# Mutating an antibody against a putative isochorismatase

The target is a putative isochorismatase from Corynebacterium.

Target sequence: MEPITEDQLRGCVAETMKMEPAEIEVSEELYDQGMNSLQLVTVLTWLQEKGYDVSFADLAEDTRLTAWIELLDI

Starting antibody Fv, numbered sequentially along each chain: VH: EVQLVQSGAEVKKPGESLKISCKGSGYTFTDYRIGWVRQMPGKGLEWMGIIIPANSVTRYSPSFQGQVTISADKSISTAYLQWSSLKASDTAMYYCARSDLMRPFRALDIWGQGTMVTVSS VL: DIQMTQSPSTLSASVGDRVTITCRASQSIRDKLAWYQQRPGKAPKLLIYKASSLESGVPSRFSGSGSGTEFTLTISSLQPDDFATYYCQHAGVAPPAGTFGQGTKVEIK

The predicted pose of the binder on its target:
């Protein structure tokens, strides 16, 4: 199984939030950038489809993209 | 059978370089992280760092950052731990161990047999 | 840095005893705790992951509990093969990940 890339994660988040990838502030919480819980679940579902055994709590604890990159070791 | 097989024991002098190896077999090597753990004689376990062979991401414990180099060659299912200049205080048992890359959890489910490194004048 | 503190450091027990080992994290690690057994002269072996999940092939006399900052490993009826050193580990991915407790040696009484 091949891990996702930072670009793929950024792309998924951007599409989910209806933003351009470059508009995402990677060091600020996505909740503070307008992400709601339904959008978080959408990203979570995508990660699980990719094979990641992550939970809502894992993502919600720290919603910075840099934190998720570290969490997934990508 | 899933296993990690480490290179043999080493007896070295201070200032010498060393590279020890950890070869995985019986599983898909790139599905797992490889971690390195030090155990000094009579002491507990110390987490040194990890490598993700699939993407070459490497993370170190602050205590070991700059002290060792962790690397991997995924084409031969092998991870490495390397010193450029050994010290007597590097005398220890070194274990490699794996953890499932798809989990946000670095529990080490399969361990190598260990490589004893002795550094003395 | 997250510190992992085990207690006791050494424990004397007899075959058949119920043994409880505790591990405290300096900050909440939720359920990101693993337990390992190391017999003398051997590599460590994973017993418990995610605080309470038993690793495949590990006898059911081993169990783990706790979350947040306080965790326990219990051996319900100590067997001869259980005389070993036990380590807890913060196995989460947040830096500095991988910190082990100092170990608990279980010795024959």
């Amino acid at each position: 199984m091949e891990p996702i890339t930072e670009d793929q994660l950024r792309g998924c988040v951007a599409e989910t939030m209806k933003m351009e990838p470059a508009e995402i502030e990677v060091s600020e919480e996505l909740y503070d950038q307008g992400m709601n819980s339904l959008q978080l679940v959408t990203v979570l579902t995508w990660l699980q489809e990719k094979g990641y055994d992550v939970s809502f709590a894992d993502l919600a604890e720290d919603t910075r993209l840099t934190a998720w990159i570290e969490l997934l070791d990508i | 059978e899933v296993q990690l097989v480490q290179s043999g024991a080493e007896v070295k002098k201070p200032g010498e370089s060393l590279k020890i190896s950890c070869k995985g077999s019986g599983y898909t090597f790139t599905d797992y992280r490889i971690g390195w753990v030090r155990q000094m004689p009579g002491k507990g376990l110390e987490w040194m760092g990890i490598i993700i062979p699939a993407n070459s991401v490497t993370r170190y414990s602050p205590s070991f950052q700059g002290q060792v180099t962790i690397s991997a060659d995924k084409s031969i299912s092998t991870a490495y731990l390397q010193w450029s200049s050994l010290k007597a205080s590097d005398t220890a048992m070194y274990y490699c161990a794996r953890s499932d890359l798809m989990r946000p959890f670095r529990a080490l489910d399969i361990w190598g047999q260990g490589t004893m490194v002795t550094v003395s004048s | 840095d997250i510190q992992m503190t085990q207690s006791p450091s050494t424990l004397s027990a007899s075959v058949g005893d119920r043994v409880t080992i505790t591990c405290r994290a300096s900050q909440s690690i939720r359920d990101k705790l693993a337990w390992y057994q190391q017999r003398p002269g051997k590599a460590p072996k994973l017993l418990i992951y995610k605080a309470s999940s038993l690793e495949s092939g590990v006898p059911s006399r081993f169990s783990g509990s706790g979350s947040g900052t306080e965790f326990t490993l219990t051996i319900s009826s100590l067997q001869p093969d259980d005389f070993a050193t036990y380590y807890c580990q913060h196995a989460g991915v947040a830096p500095p990940a991988g910190t082990f407790g100092q170990g608990t040696k279980v010795e024959i009484k």

Every structure and outcome here is a model's prediction, and none is a lab measurement.

## Trial 1: Light-chain P96E

The P96E variant is predicted to be a much weaker binder than the starting design. Light-chain Pro96, in CDR-L3, has no lasting target contact, yet with glutamate the model cannot place the antibody reliably. Proline may hold the loop in shape, or the added negative charge may repel this acidic target.

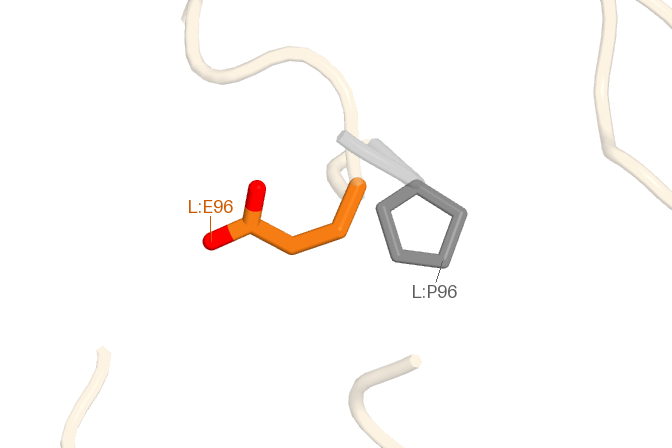
Light-chain P96E on the earlier pose, with the old side chain gray, the new one orange and no target residue (blue in these close-ups) near enough to draw. The close-ups each come from a single predicted structure, whose polar contacts are dashed; a bond that most other predictions lack is treated as absent in the text.

## Trial 2: Heavy-chain N55D

The target is predicted to associate less readily with the N55D variant than with the working design, still the starting antibody. Heavy-chain Asn55, in CDR-H2, rests against target Pro3 and hydrogen-bonds to the backbone of target Asp73. Aspartate keeps neither contact, and the antibody binds in a different pose. The amide's hydrogen-bond donor, which aspartate lacks, probably matters.

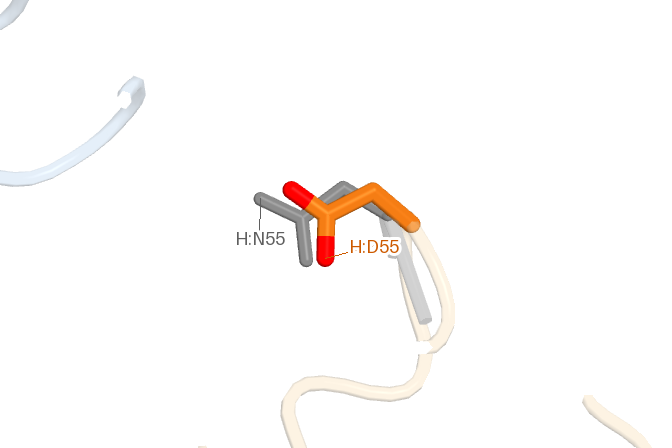
Heavy-chain N55D, with the old binder laid onto the new pose and no target residue in range.

## Trial 3: Heavy-chain D31Y

With D31Y, the complex is expected to form about as readily as before, so the working design stands. Heavy-chain Asp31, in CDR-H1, touches target Met1 and hydrogen-bonds to its backbone. Tyrosine gives up that bond but lies against both Met1 and Glu2, while heavy-chain Met102 picks up target Pro3. The gains and the loss seem to cancel.

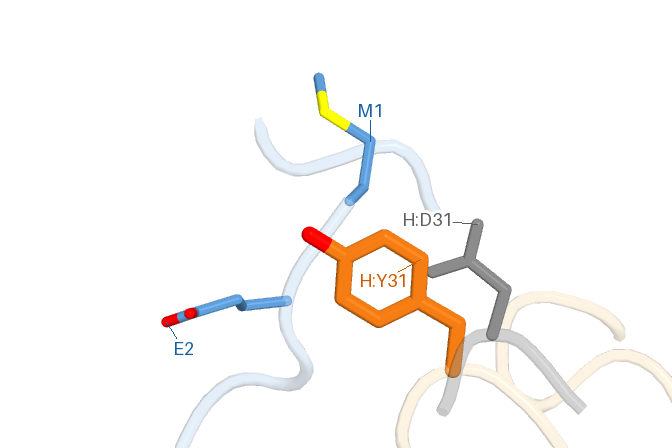
Heavy-chain D31Y beside target Met1 and Glu2.

## Trial 4: Light-chain K32Q

Set against the working design, K32Q is a weaker predicted binder. Light-chain Lys32, in CDR-L1, forms a salt bridge with Asp58 on a target helix. With glutamine, which is polar but neutral, no dependable pose emerges, suggesting that the charge itself counts.

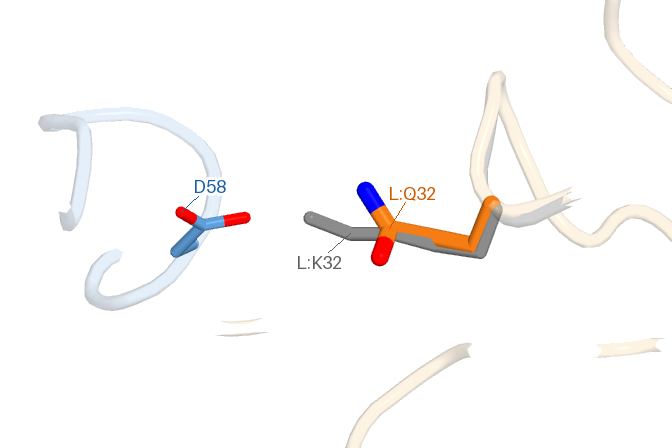
Light-chain K32Q on the earlier pose, near target Asp58.

## Trial 5: Heavy-chain P104S

The modelled target associates far less readily with the P104S variant. Heavy-chain Pro104, in CDR-H3, nestles against target Val54, Asp58 and Leu71, and serine leaves the binding mode uncertain. A small polar side chain is probably a poor cover for the hydrophobic valine and leucine.

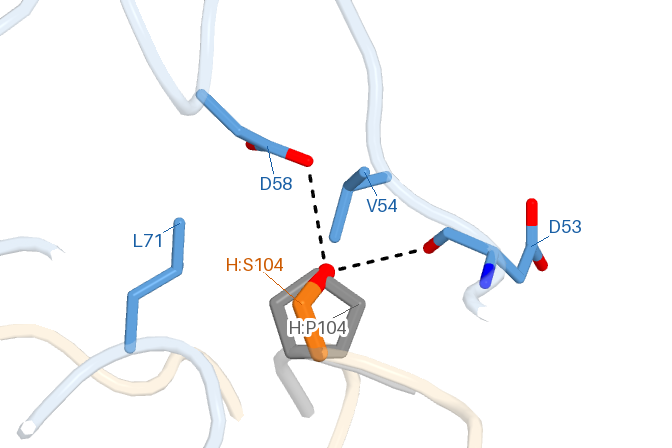
Heavy-chain P104S with target Asp53, Val54, Asp58 and Leu71.

## Trial 6: Heavy-chain M102F

With M102F, the complex is predicted to form more readily, and this variant becomes the working design. Heavy-chain Met102, in CDR-H3, lies against target Met1, Gly51 and Tyr52, and makes a backbone-to-backbone hydrogen bond with target Asp53. Phenylalanine keeps all of this and also reaches target Glu2 and Pro3. Its broad ring appears to fill the space between the target's N-terminus and the Tyr52 loop more fully.

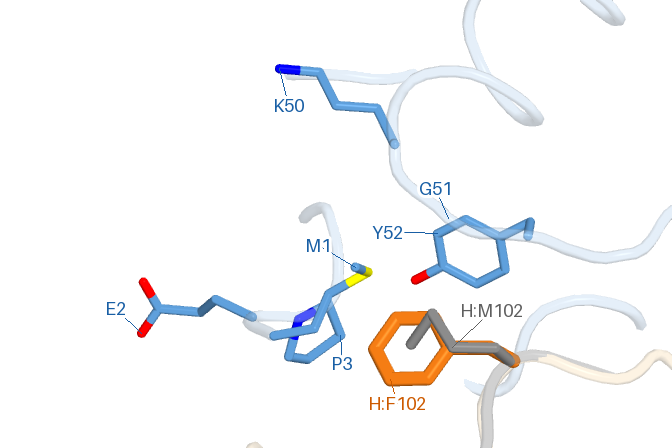
Heavy-chain M102F among target Met1, Glu2, Pro3, Lys50, Gly51 and Tyr52.

## Trial 7: Heavy-chain F102S

The F102S variant is a far weaker computed binder than the working design. Serine removes the ring that spans the target's N-terminus and Tyr52 loop, and the model settles on no clear pose. Serine could in principle make the same backbone bond to target Asp53, so nonpolar bulk is the likely missing ingredient.

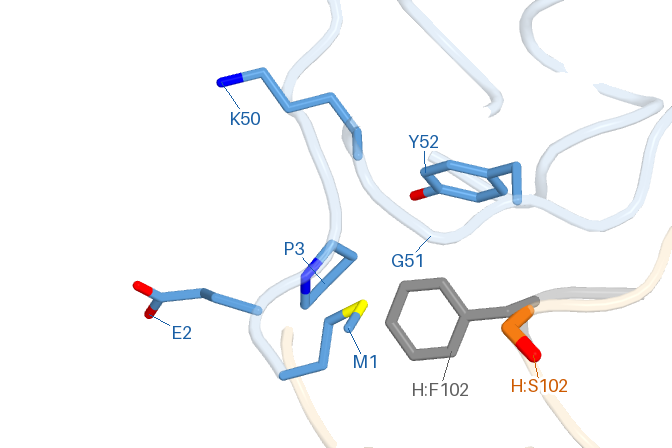
Heavy-chain F102S on the earlier pose, with target Met1 to Pro3 and Lys50 to Tyr52.

## Trial 8: Light-chain R30Y

The target is expected to associate much less readily with the R30Y variant. Light-chain Arg30, in CDR-L1, forms salt bridges with target Asp58 and Glu61 and also leans on Glu61. With tyrosine, the pose is unresolved. An aromatic ring offers size, but presumably cannot replace a positive charge beside these carboxylates.

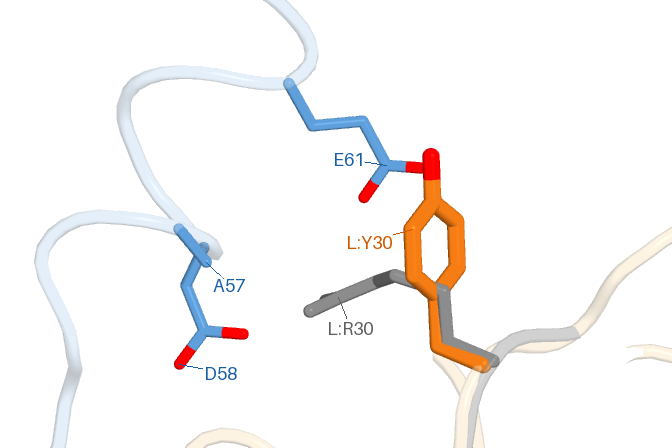
Light-chain R30Y on the earlier pose, facing target Ala57, Asp58 and Glu61.

## Trial 9: Light-chain P95F

With P95F, the modelled complex forms less readily. Light-chain Pro95, in CDR-L3, only grazes target Glu70, and the larger phenylalanine does no more. The contacts do not explain the decline, though proline may help shape the loop.

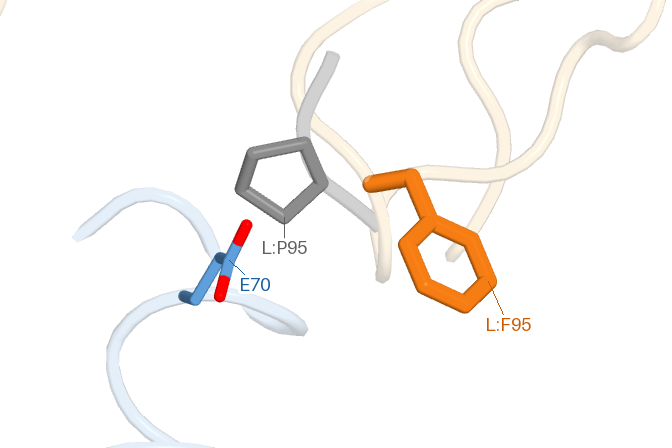
Light-chain P95F next to target Glu70.

## Trial 10: Light-chain K32G

Compared with the working design, K32G is predicted to be a much weaker binder. Glycine removes the side chain that pairs with target Asp58, and the model finds no convincing placement. Both replacements for light-chain Lys32 discard its charge, and glycine may loosen the loop as well.

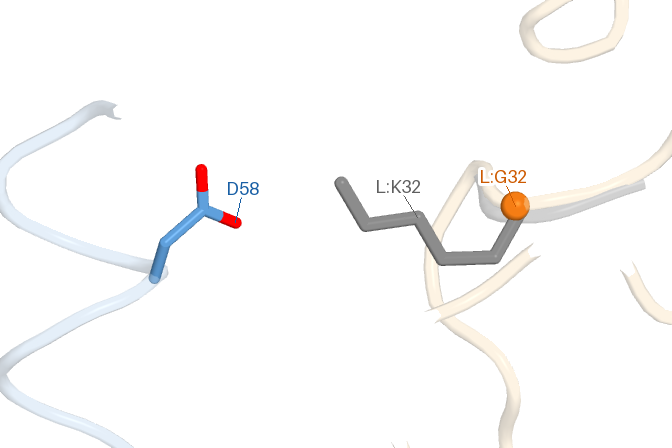
Light-chain K32G on the earlier pose, near target Asp58.

## Trial 11: Heavy-chain N55I

The target associates far less readily with the N55I variant in the predictions. Heavy-chain Asn55 hydrogen-bonds to the backbone of target Asp73, which isoleucine's side chain cannot do, and the pose becomes unreliable. Together with N55D, this points to a need for a neutral hydrogen-bond donor.

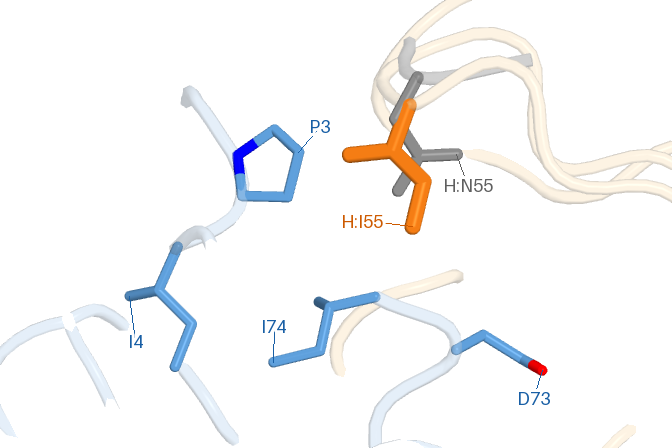
Heavy-chain N55I on the earlier pose, with target Pro3, Ile4, Asp73 and Ile74.

## Trial 12: Heavy-chain R33N

With R33N, the complex is expected to form much less readily. Heavy-chain Arg33, in CDR-H1, presses against target Asp73 and forms a salt bridge with it. Asparagine yields no trustworthy pose, probably because it has neither the reach nor the charge.

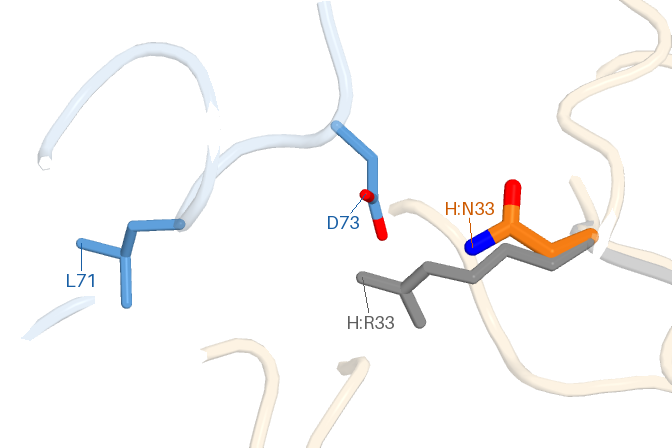
Heavy-chain R33N on the earlier pose, near target Leu71 and Asp73.

## Trial 13: Light-chain V93I

The V93I variant is a weaker predicted binder than the working design. Light-chain Val93, in CDR-L3, sits against target Leu71, and isoleucine keeps that contact while adding Glu70. The contacts offer no clear reason for the drop, a reminder that touching more of the target need not help.

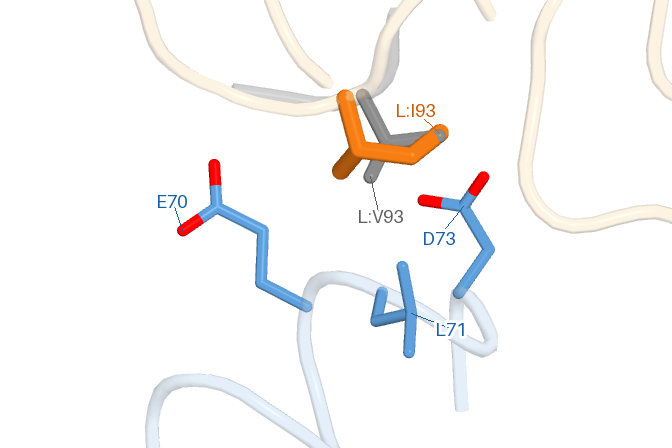
Light-chain V93I with target Glu70, Leu71 and Asp73.

## Trial 14: Heavy-chain R33K

The target is predicted to associate less readily with the R33K variant. Lysine preserves both the packing and the salt bridge with target Asp73, but other contacts shift. Heavy-chain Asn55 and Val57 now touch target Pro3 and Ile74, respectively, and heavy-chain Arg103 pairs with target Asp53. Meanwhile, heavy-chain Asp31 loses its hydrogen bond to target Met1, and heavy-chain Pro104 leaves target Asp58.

The penalty is milder than for asparagine, suggesting that charge does part of the job and arginine's flat guanidinium group adds a better fit.

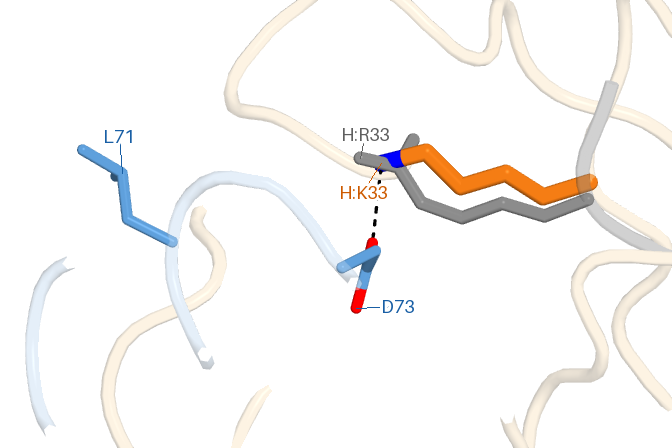
Heavy-chain R33K near target Leu71 and Asp73.

## Trial 15: Heavy-chain P104V

With P104V, the computed complex forms more readily, and the mutation joins M102F in the working design. Valine retains proline's contacts with target Val54 and Leu71 but lets go of Asp58. Heavy-chain Arg106 gains hydrogen bonds to the backbone of target Glu70 and Leu71, and light-chain Lys50 gains a salt bridge with target Asp53. Unlike serine, valine keeps the site nonpolar, and it may let CDR-H3 settle more comfortably than proline does.

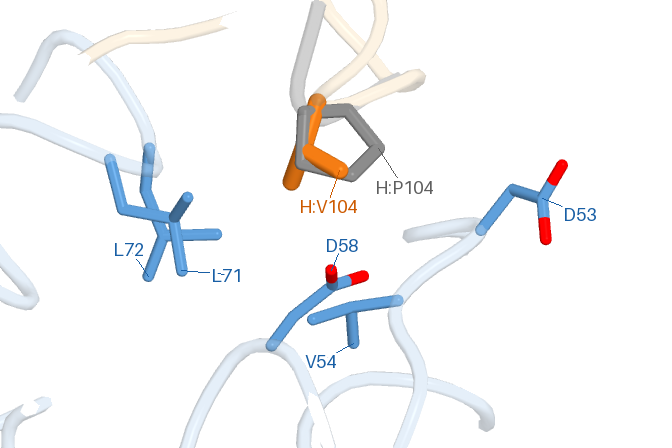
Heavy-chain P104V among target Asp53, Val54, Asp58, Leu71 and Leu72.

## Trial 16: Heavy-chain R59G

Set against the updated working design, R59G is a far weaker predicted binder. Heavy-chain Arg59, in CDR-H2, lies along target Glu70 and forms a salt bridge with target Asp73. Glycine can supply neither, which probably explains why no well-defined pose appears.

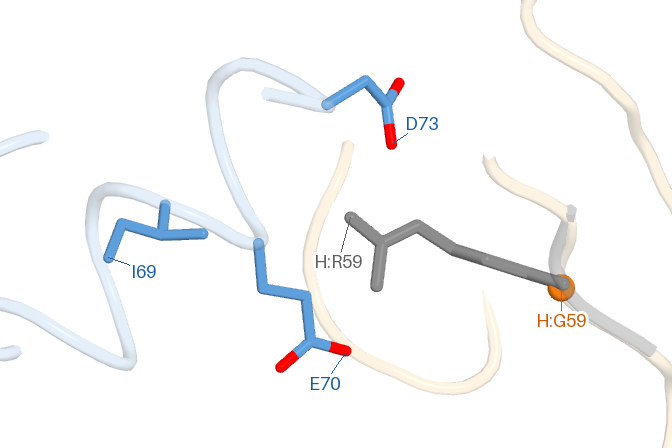
Heavy-chain R59G on the earlier pose, with target Ile69, Glu70 and Asp73.

## Trial 17: Light-chain R30G

The modelled target associates much less readily with the R30G variant. Light-chain Arg30 touches target Ala57 and bridges Asp58 and Glu61, whereas glycine holds no consistent contact. The hydrogen bond from heavy-chain Asp31 to target Met1 also disappears, as does the salt bridge from light-chain Lys50 to target Asp53. As with tyrosine, the missing charge is the likely cause.

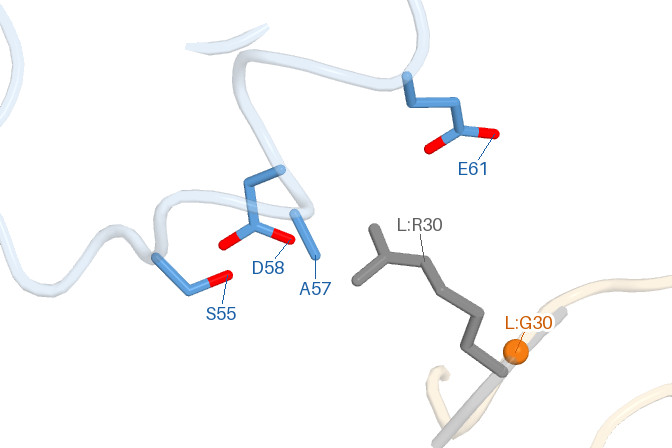
Light-chain R30G facing target Ser55, Ala57, Asp58 and Glu61.

## The final design

The best design overall carries heavy-chain M102F and P104V. It is predicted to bind far better than the starting antibody, with moderate confidence in the modelled interface.

Final sequence: VH: EVQLVQSGAEVKKPGESLKISCKGSGYTFTDYRIGWVRQMPGKGLEWMGIIIPANSVTRYSPSFQGQVTISADKSISTAYLQWSSLKASDTAMYYCARSDLFRVFRALDIWGQGTMVTVSS VL: DIQMTQSPSTLSASVGDRVTITCRASQSIRDKLAWYQQRPGKAPKLLIYKASSLESGVPSRFSGSGSGTEFTLTISSLQPDDFATYYCQHAGVAPPAGTFGQGTKVEIK

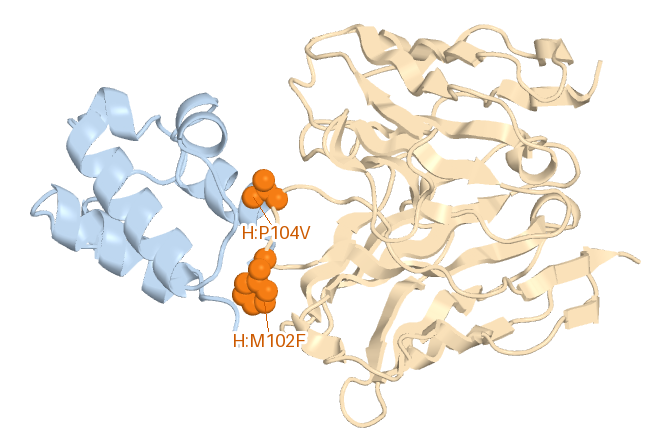
The final complex, with the target pale blue, the binder pale orange and the mutated side chains as orange spheres.

## What this target wants from a binder

The predictions favor positive charges facing the target's acidic residues. Heavy-chain Arg33, Arg59 and Arg106 converge on target Asp73, while light-chain Arg30 and Lys32 engage the helix bearing target Asp58 and Glu61. Arg106 is untested, but every neutral replacement tried at the others lowers predicted binding, as does lysine at heavy-chain 33.

In CDR-H3, they favor nonpolar side chains: phenylalanine at heavy-chain 102, between the target's N-terminus and Tyr52, and valine at 104, against target Val54 and Leu71. Heavy-chain 55 does best with asparagine's amide facing the backbone of target Asp73, while heavy-chain 31 accepts either aspartate or tyrosine.

The predictions argue against serine at heavy-chain 102 or 104, extra bulk at light-chain 93, and replacing light-chain Pro95 with phenylalanine or Pro96 with glutamate, even though those prolines make little or no contact with the target.